Nanobody design against a Halostagnicola DUF7344 domain

A histidine flanked by two arginines marks the largely helical site on this target, a DUF7344 domain-containing protein from Halostagnicola. The binder was a 126-residue nanobody. All structures and outcomes here are computed predictions, untested by experiment.

Target sequence: MSNDAVDPKVIDAVFDVLCKRDRRYALYFLLEHDRVSIQDLGNVVTGWVKADSSEIGHKDDRDTMVTAFRHRHVPLLIESSLVDYDEATESLSLSPCSDDARSLIERACAEETGA

Starting nanobody: QVQLQESGGGLVQAGGSLRLSCAASGGLSGLRVVAWFRQAPGKAREFAAGIFLRIRFTDYEDSVKGRFTISRDNAKNTMYLQMNSLKPEDTAVYYCAAVDGNGDPPLDNPEDYDYWGKGTQVTVSS

Predicted structure:
């Protein structure tokens, strides 16, 4: 709790998002990149997941991941107010969310990736 | 409790258009997601199009993208599916489905939807 107590509902939403590795990896990538299409985000996350398991990502893996992002992950990220969605370009960036939400994402990234 | 009623189905020639309606008793404002599923004879019920009502996010099954458009009319508490450039492969019973809960979004999984209409038949002749 830094300056103000964080709304419990905001904290719950952040943890619901962070409980899935694919969503965490998407948020980590968005920390470093301003605007990313759903297609590119799915491709990048597929690559990271496959690299972690020492496997090669195939087209079917990327297609499955992009579908999961379109149907599940992106809508949840938008509903949680963590990302800003541009319908015309089908792209995402991190929302100007509270410093506390961003700090949680950054901390999870440091712990999970060793950075 | 929400009740969904589809209308607008019928027989149309290939290349033609239809507009399906889904009226939501109790209104749209309490719903999180509304989707259209379709079931061709002998096949499983499959996702066609969906919209998150709380945010402006829509998605479509690949074979209908560019041809189908989902929209809403809040004043009439009605969702629409505009179907253009219809093909015989689009022949199916079309169902409107909705959910008002939280958790993981259910766009493509019919078992995650709580409310279902009775369906409307769309038949596209060659």
């Amino acid at each position: 709790m830094s300056n103000d107590a964080v709304d419990p509902k905001v904290i719950d939403a952040v943890f619901d998002v962070l409980c899935k590795r694919d969503r965490r990896y998407a948020l980590y990538f968005l920390l470093e990149h301003d605007r990313v299409s759903i297609q590119d985000l799915g491709n990048v996350v597929t690559g990271w997941v496959k690299a972690d398991s020492s496997e090669i990502g195939h087209k079917d893996d990327r297609d499955t991941m992009v579908t999961a992002f379109r149907h599940r992950h992106v809508p949840l990220l938008i509903e949680s107010s963590l990302v800003d969605y541009d319908e015309a370009t089908e792209s995402l960036s991190l929302s100007p969310c509270s410093d506390d939400a961003r700090s949680l994402i950054e901390r999870a990234c440091a712990e999970e990736t060793g950075a | 409790q929400v009740q969904l009623q589809e209308s607008g189905g019928g027989l149309v020639q290939a290349g033609g258009s239809l507009r399906l309606s889904c009226a939501a008793s109790g209104g749209l404002s309490g719903l999180r997601v509304v989707a259209w599923f379709r079931q061709a004879p002998g096949k499983a019920r499959e996702f066609a199009a969906g919209i998150f009502l709380r945010i402006r996010f829509t998605d479509y099954e690949d074979s209908v993208k560019g041809r189908f458009t989902i929209s809403r009319d809040n004043a009439k508490n009605t969702m629409y599916l505009q179907m253009n450039s219809l093909k015989p492969e689009d022949t199916a019973v079309y169902y409107c489905a909705a959910v008002d809960g939280n958790g993981d979004p259910p766009l493509d999984n019919p078992e995650d939807y709580d409310y279902w209409g009775k369906g409307t038949q769309v038949t596209v002749s060659s």

Numbering is sequential along each chain rather than by an antibody scheme. At the start, the nanobody's CDR3 and framework Phe47 lay against that histidine, target His71, while CDR2 covered target Val74, Pro75 and Ile78. All mutations were in the binder, each variant being built on the running best.

Variant 1. F57Y changed CDR2 Phe57, which rested on target Arg70, Val74, Pro75, Ile78 and Tyr85. Predicted affinity increased, and the variant became the running best. Tyrosine kept those contacts and hydrogen-bonded to the backbone of target Arg70. The gain probably came from adding a polar anchor without giving up the aromatic ring.

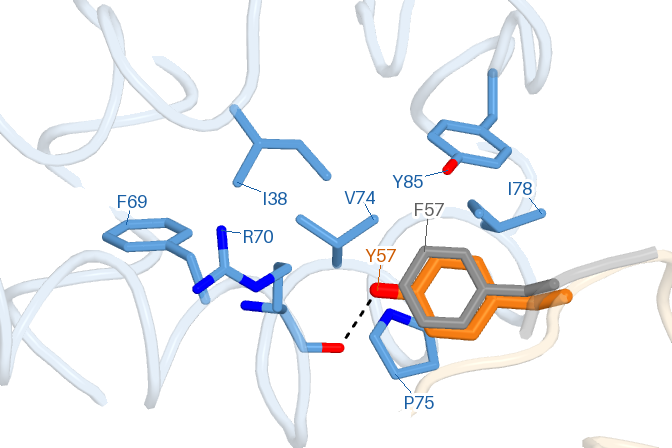
F57Y among target Arg70, Val74, Pro75, Ile78 and Tyr85, with the old side chain gray, the new one orange and target residues blue. Each close-up shows one of several predicted models, with close polar atoms joined by dashes; the description keeps to bonds found in a majority of the models.

Variant 2. R32Y/T58L/D104Y/P105N replaced CDR1 Arg32 and CDR3 Asp104, which formed salt bridges with target Glu79 and Arg23, respectively. Binder Thr58 grazed target Glu87, and binder Pro105 grazed target His71 and Arg72. The variant was predicted to bind far more loosely and was dropped. No reliable pose emerged. Loss of the charge pairs is a plausible cause, though no mutation was isolated.

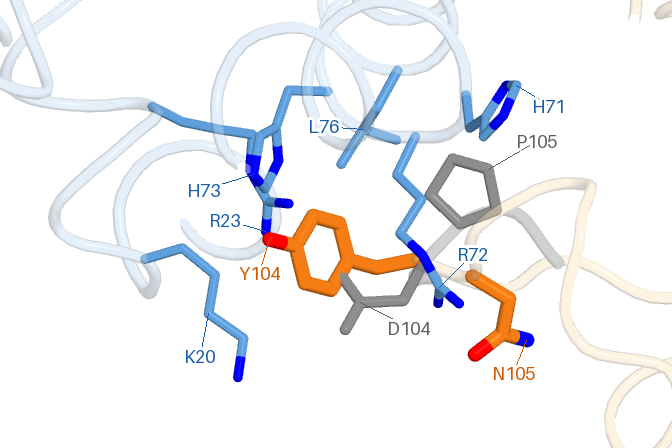
D104Y and P105N overlaid on the earlier pose, near target Arg23, His71 and Arg72.

Variant 3. V99T altered CDR3 Val99, which had no consistent contact with the target. According to the model, binding decreased sharply, so valine stayed. The complex could not be placed with confidence. Contacts do not explain this, although a hydroxyl in place of a methyl might disturb the loop's own packing.

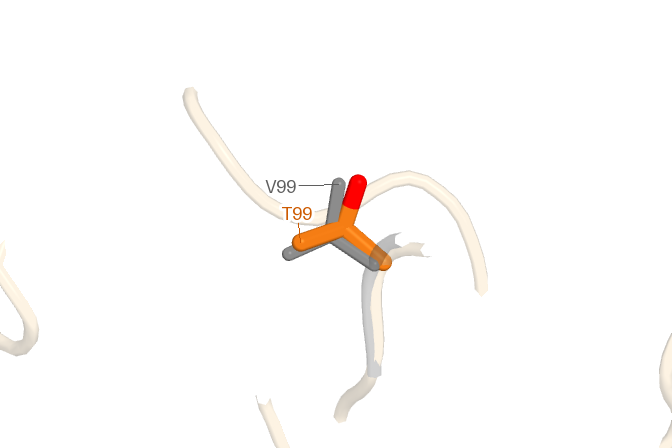
V99T overlaid on the earlier pose, with no target residue close enough to draw.

Variant 4. R56S/V99T/D100S/P105L involved binder Arg56, which brushed target Tyr85, and binder Pro105, which brushed target His71 and Arg72. Binder Val99 and Asp100 made no steady contact. Relative to the running best, this was a much poorer predicted binder and was discarded. Its pose was uncertain. V99T had done similar harm alone and may have sufficed here.

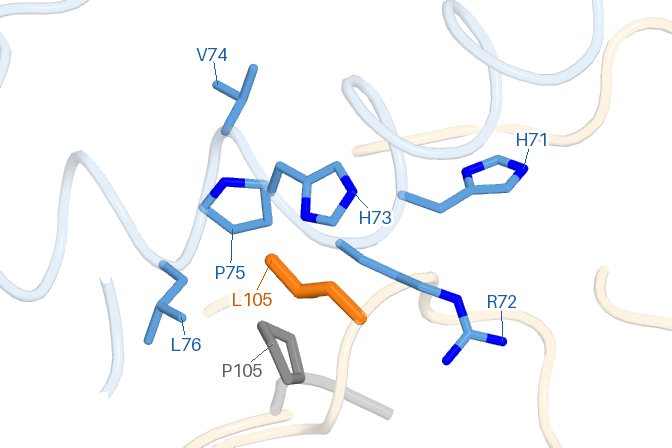
P105L overlaid on the earlier pose, beside target His71, Arg72 and Leu76.

Variant 5. F52Y/I55L/D59N/D104W changed binder Phe52 and Ile55, which both lay on target Pro75 and Glu79, with Ile55 also reaching target Ile78. Binder Asp59 touched target Arg70 and hydrogen-bonded to His71, while binder Asp104 paired with target Arg23. The design ended up binding far worse in the model and was set aside. It had no dependable pose, and blame could not be divided between the altered packing and the lost negative charges.

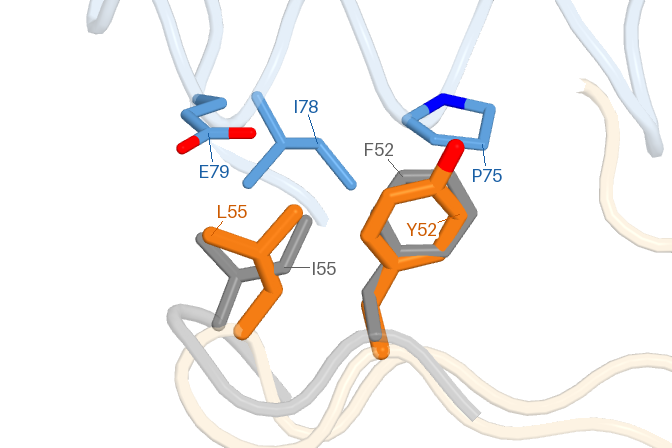
I55L and F52Y beside target Pro75, Ile78 and Glu79.

Variant 6. I55L alone tested the CDR2 isoleucine seated on target Pro75, Ile78 and Glu79. Its computed effect on binding was strongly unfavorable, and isoleucine was retained. No convincing complex was obtained. Leucine is the same size but branches farther from the backbone, suggesting that shape mattered here as well as hydrophobicity.

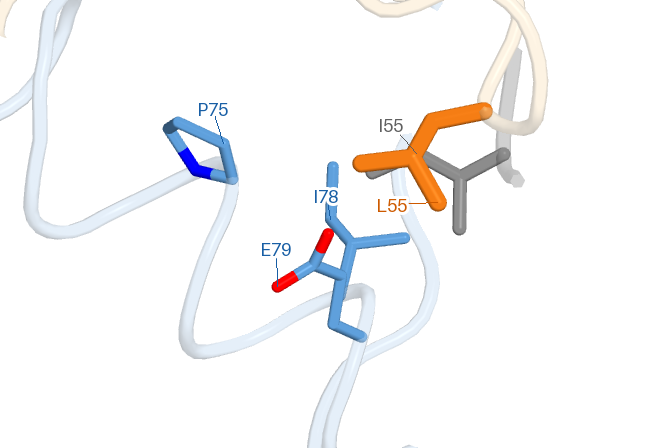
I55L next to target Pro75, Ile78 and Glu79.

Variant 7. I55Y put an aromatic ring in place of the same isoleucine, over target Pro75, Ile78 and Glu79. Predicted affinity fell steeply, leaving the running best unchanged. The model did not settle on a pose. Like leucine, tyrosine lacks a beta branch, and its bulk may also have been hard to accommodate.

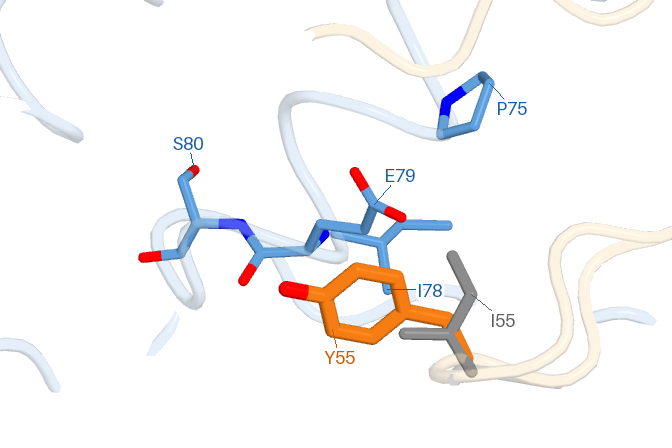
I55Y overlaid on the earlier pose, by target Pro75, Ile78 and Glu79.

Variant 8. P105L replaced CDR3 Pro105, by then only lightly touching target His71 and Arg72. The binder was expected to hold the target much more loosely, and the mutation was not kept. Its placement was unreliable. Such marginal contacts explain little, and leucine may instead have suited the loop's conformation poorly.

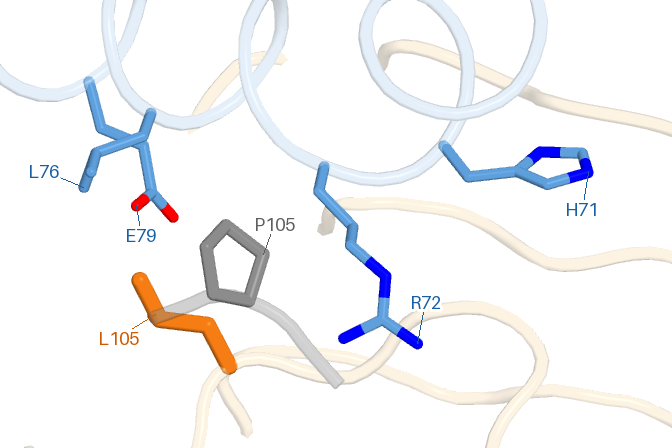
P105L overlaid on the earlier pose, near target His71, Arg72, Leu76 and Glu79.

Variant 9. L28I/V33L/P105L/P110E combined the same replacement of binder Pro105, at the edge of target His71 and Arg72, with changes to CDR1 Leu28 and Val33 and CDR3 Pro110, none in steady contact. Modelled binding decreased greatly, and the variant was dropped. No trustworthy pose resulted. P105L could account for this, so little was learned about the other mutations.

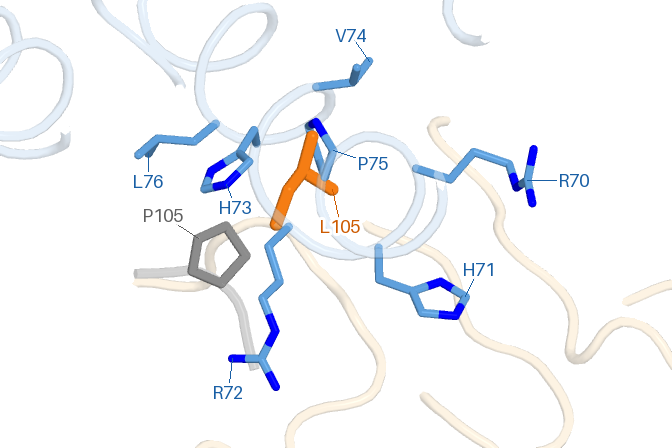
P105L overlaid on the earlier pose, alongside target His71, Arg72 and Pro75.

Variant 10. N102T/P106S changed CDR3 Asn102 and Pro106, neither of which consistently touched the target. The pair made a far better predicted binder, which became the running best. Ser106 now lay against target Arg72, while Thr102 still made no steady contact. Binder Asp59 gained packing against target His71, the Asp104 backbone hydrogen-bonded to target Arg72, and binder Leu107 formed a backbone-to-backbone hydrogen bond with target His71. Removing the proline may have let the loop settle against the helix, but neither mutation was tried alone.

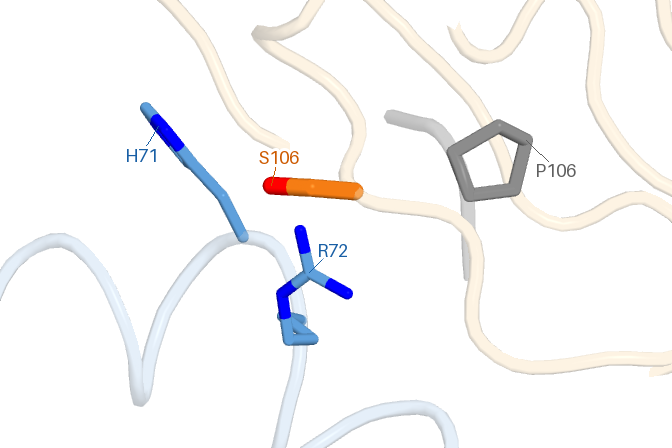
P106S beside target His71 and Arg72.

Variant 11. I55Y/S106L/L107I/D108N altered binder Ile55, on target Pro75, Ile78 and Glu79, and binder Ser106, on target Arg72. It also replaced binder Leu107 and Asp108, both touching and hydrogen-bonded to target His71. Binding came out much worse in the prediction, and nothing was carried forward. The pose was doubtful. I55Y, already damaging alone, may have masked any effect of the CDR3 changes.

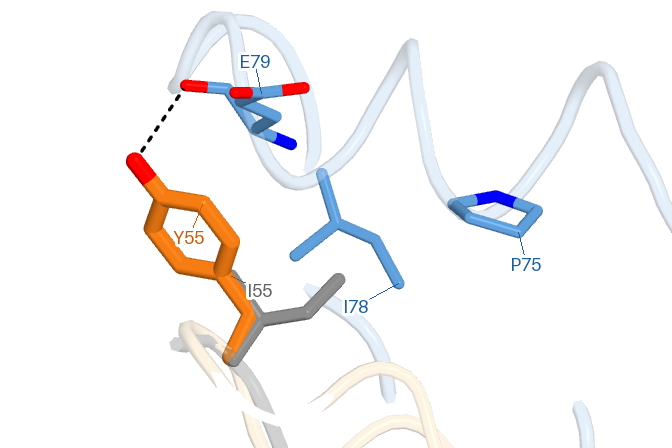
I55Y facing target Pro75, Ile78 and Glu79.

Variant 12. Y57E replaced binder Tyr57, which hydrogen-bonded to the target Arg70 backbone and covered Val74, Pro75, Ile78 and Tyr85. The predicted effect was highly unfavorable, so tyrosine remained. No credible pose was found. Despite the nearby arginine, this mostly nonpolar patch probably suited a ring, whether phenylalanine or tyrosine, better than a carboxylate that is costly to bury.

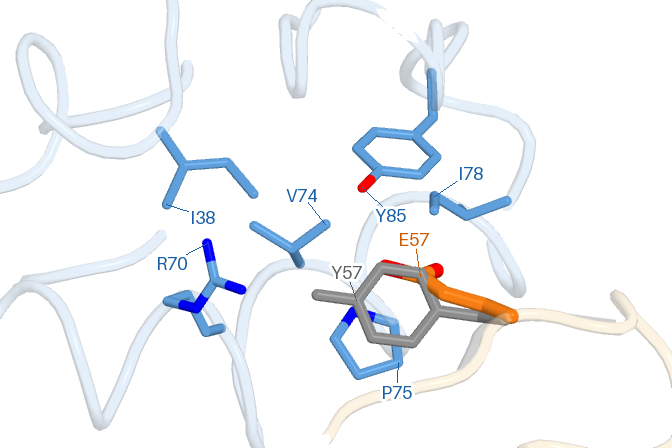
Y57E overlaid on the earlier pose, among target Arg70, Val74, Pro75, Ile78 and Tyr85.

Variant 13. E111D shortened CDR3 Glu111, which had no lasting target contact. Predicted affinity was roughly maintained, and the running best stood. Aspartate made no steady contact either, consistent with a charge-preserving change outside the interface.

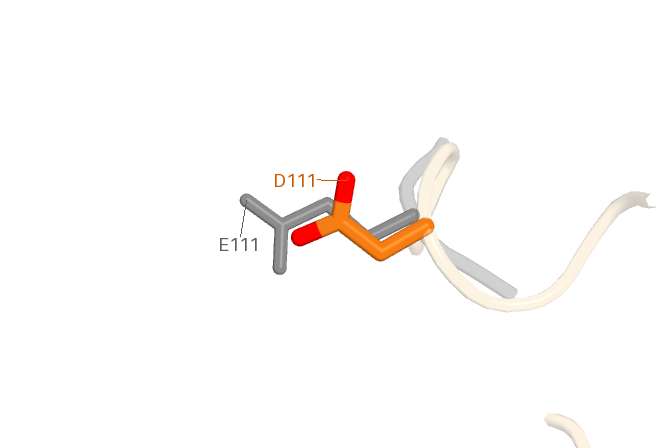
E111D, with no target residue near enough to draw.

Variant 14. R54F/G103Y put aromatic rings at CDR2 Arg54, which lacked steady contact, and CDR3 Gly103, which grazed target Leu76. The variant was computed to bind far more loosely and was discarded. Its binding mode was unresolved. The loop may have needed glycine's flexibility, but the mutations were not separated.

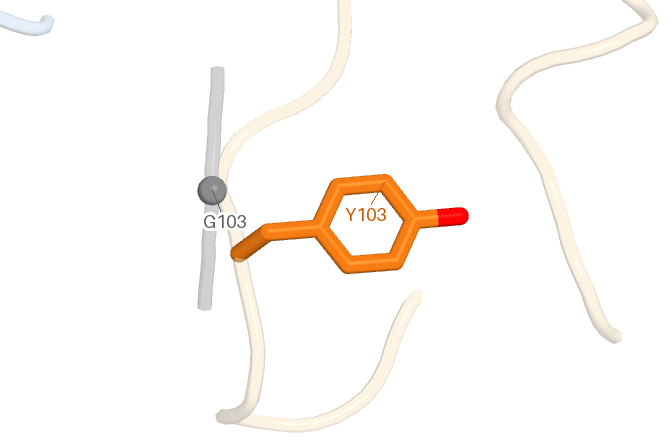
G103Y overlaid on the earlier pose, with no target residue within drawing range.

Variant 15. T58I/P105I/L107A/N109D changed binder Leu107, which rested on target His71 and shared a backbone hydrogen bond with it. The other binder residues made glancing contacts: Thr58 with target Glu87, Pro105 with target His71, Arg72 and Leu76, and Asn109 with target Arg72. According to the model, binding increased, and this became the running best. Ala107 preserved both interactions with His71, suggesting that a large side chain was unnecessary. Ile105 still brushed His71 and Arg72, so proline was not essential in this background, while Ile58 and Asp109 made no steady contact. Binder Phe52 lost its packing on target Glu79, binder Tyr57 its packing on target Arg70, and the Asp104 backbone its bond to target Arg72. The contacts do not explain the gain, and no single mutation can be credited.

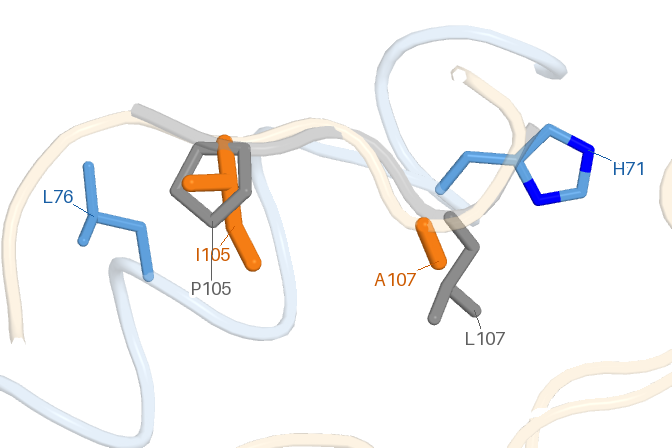
L107A and P105I near target His71 and Leu76.

Variant 16. R32Y/I55P replaced binder Arg32, which lay against target Glu79 in a salt bridge, and binder Ile55, on target Pro75, Ile78 and Glu79. This made a far poorer predicted binder, which was not kept. The model gave no firm pose. Losing either the charge pair or isoleucine's fit could have been responsible.

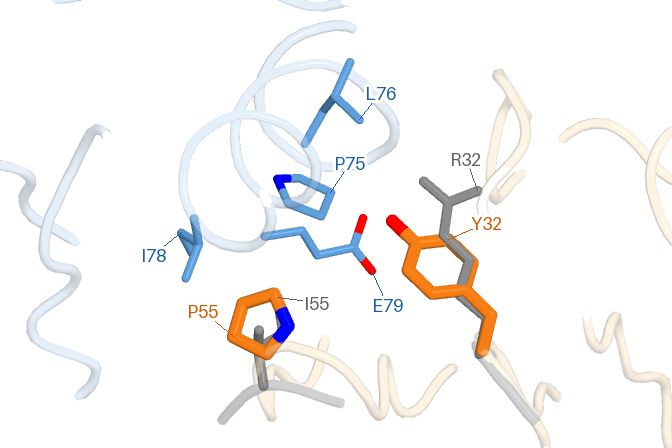
I55P and R32Y overlaid on the earlier pose, by target Pro75, Ile78 and Glu79.

Variant 17. D104N/S106N changed binder Asp104, now salt-bridged to target Arg23 and Arg72 and resting on Leu76, and binder Ser106, which lay on target Arg72. The design ended up binding much worse in the model and was dropped. Asn104 still touched Leu76 and Asn106 still touched Arg72, but the salt bridges were gone. Neutralizing the aspartate was the likely cause, although S106N may have contributed.

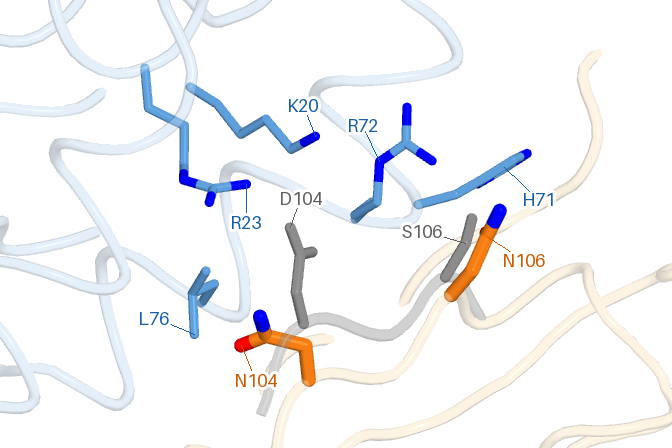
D104N and S106N near target Arg23, Arg72 and Leu76.

The overall best was variant 15, carrying F57Y/T58I/N102T/P105I/P106S/L107A/N109D. It was predicted to bind far better than the starting nanobody, with a confidently modelled interface.

Final nanobody: QVQLQESGGGLVQAGGSLRLSCAASGGLSGLRVVAWFRQAPGKAREFAAGIFLRIRYIDYEDSVKGRFTISRDNAKNTMYLQMNSLKPEDTAVYYCAAVDGTGDISADDPEDYDYWGKGTQVTVSS

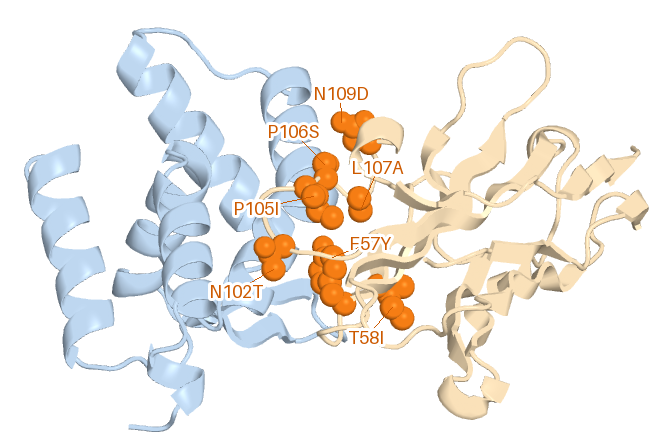
The final complex, with the target pale blue, the binder pale orange and side chains that differ from the start as orange spheres.

Against this target, the predictions favor a close-fitting CDR2 over Val74, Pro75, Ile78 and Tyr85. That means tyrosine at binder position 57, able to reach the target Arg70 backbone, and isoleucine at 55, with Phe52 alongside. They also favor a CDR3 lying close to target His71 and Arg72, where small Ser106 and Ala107 served in the best design and binder Phe47, Asp59 and Asp108 surrounded the histidine. Complementary charges completed the modelled interface, though none was tested alone: binder Asp104 with target Arg23 and Arg72, binder Arg32 with target Glu79, and binder Lys65 with target Glu90, despite nearby target Arg70.

The predictions argue against leucine or tyrosine at binder position 55, glutamate at 57, threonine at 99 and leucine at 105, the last two tested only in the original CDR3. Less directly, they discourage removing the charge of binder Arg32 or Asp104.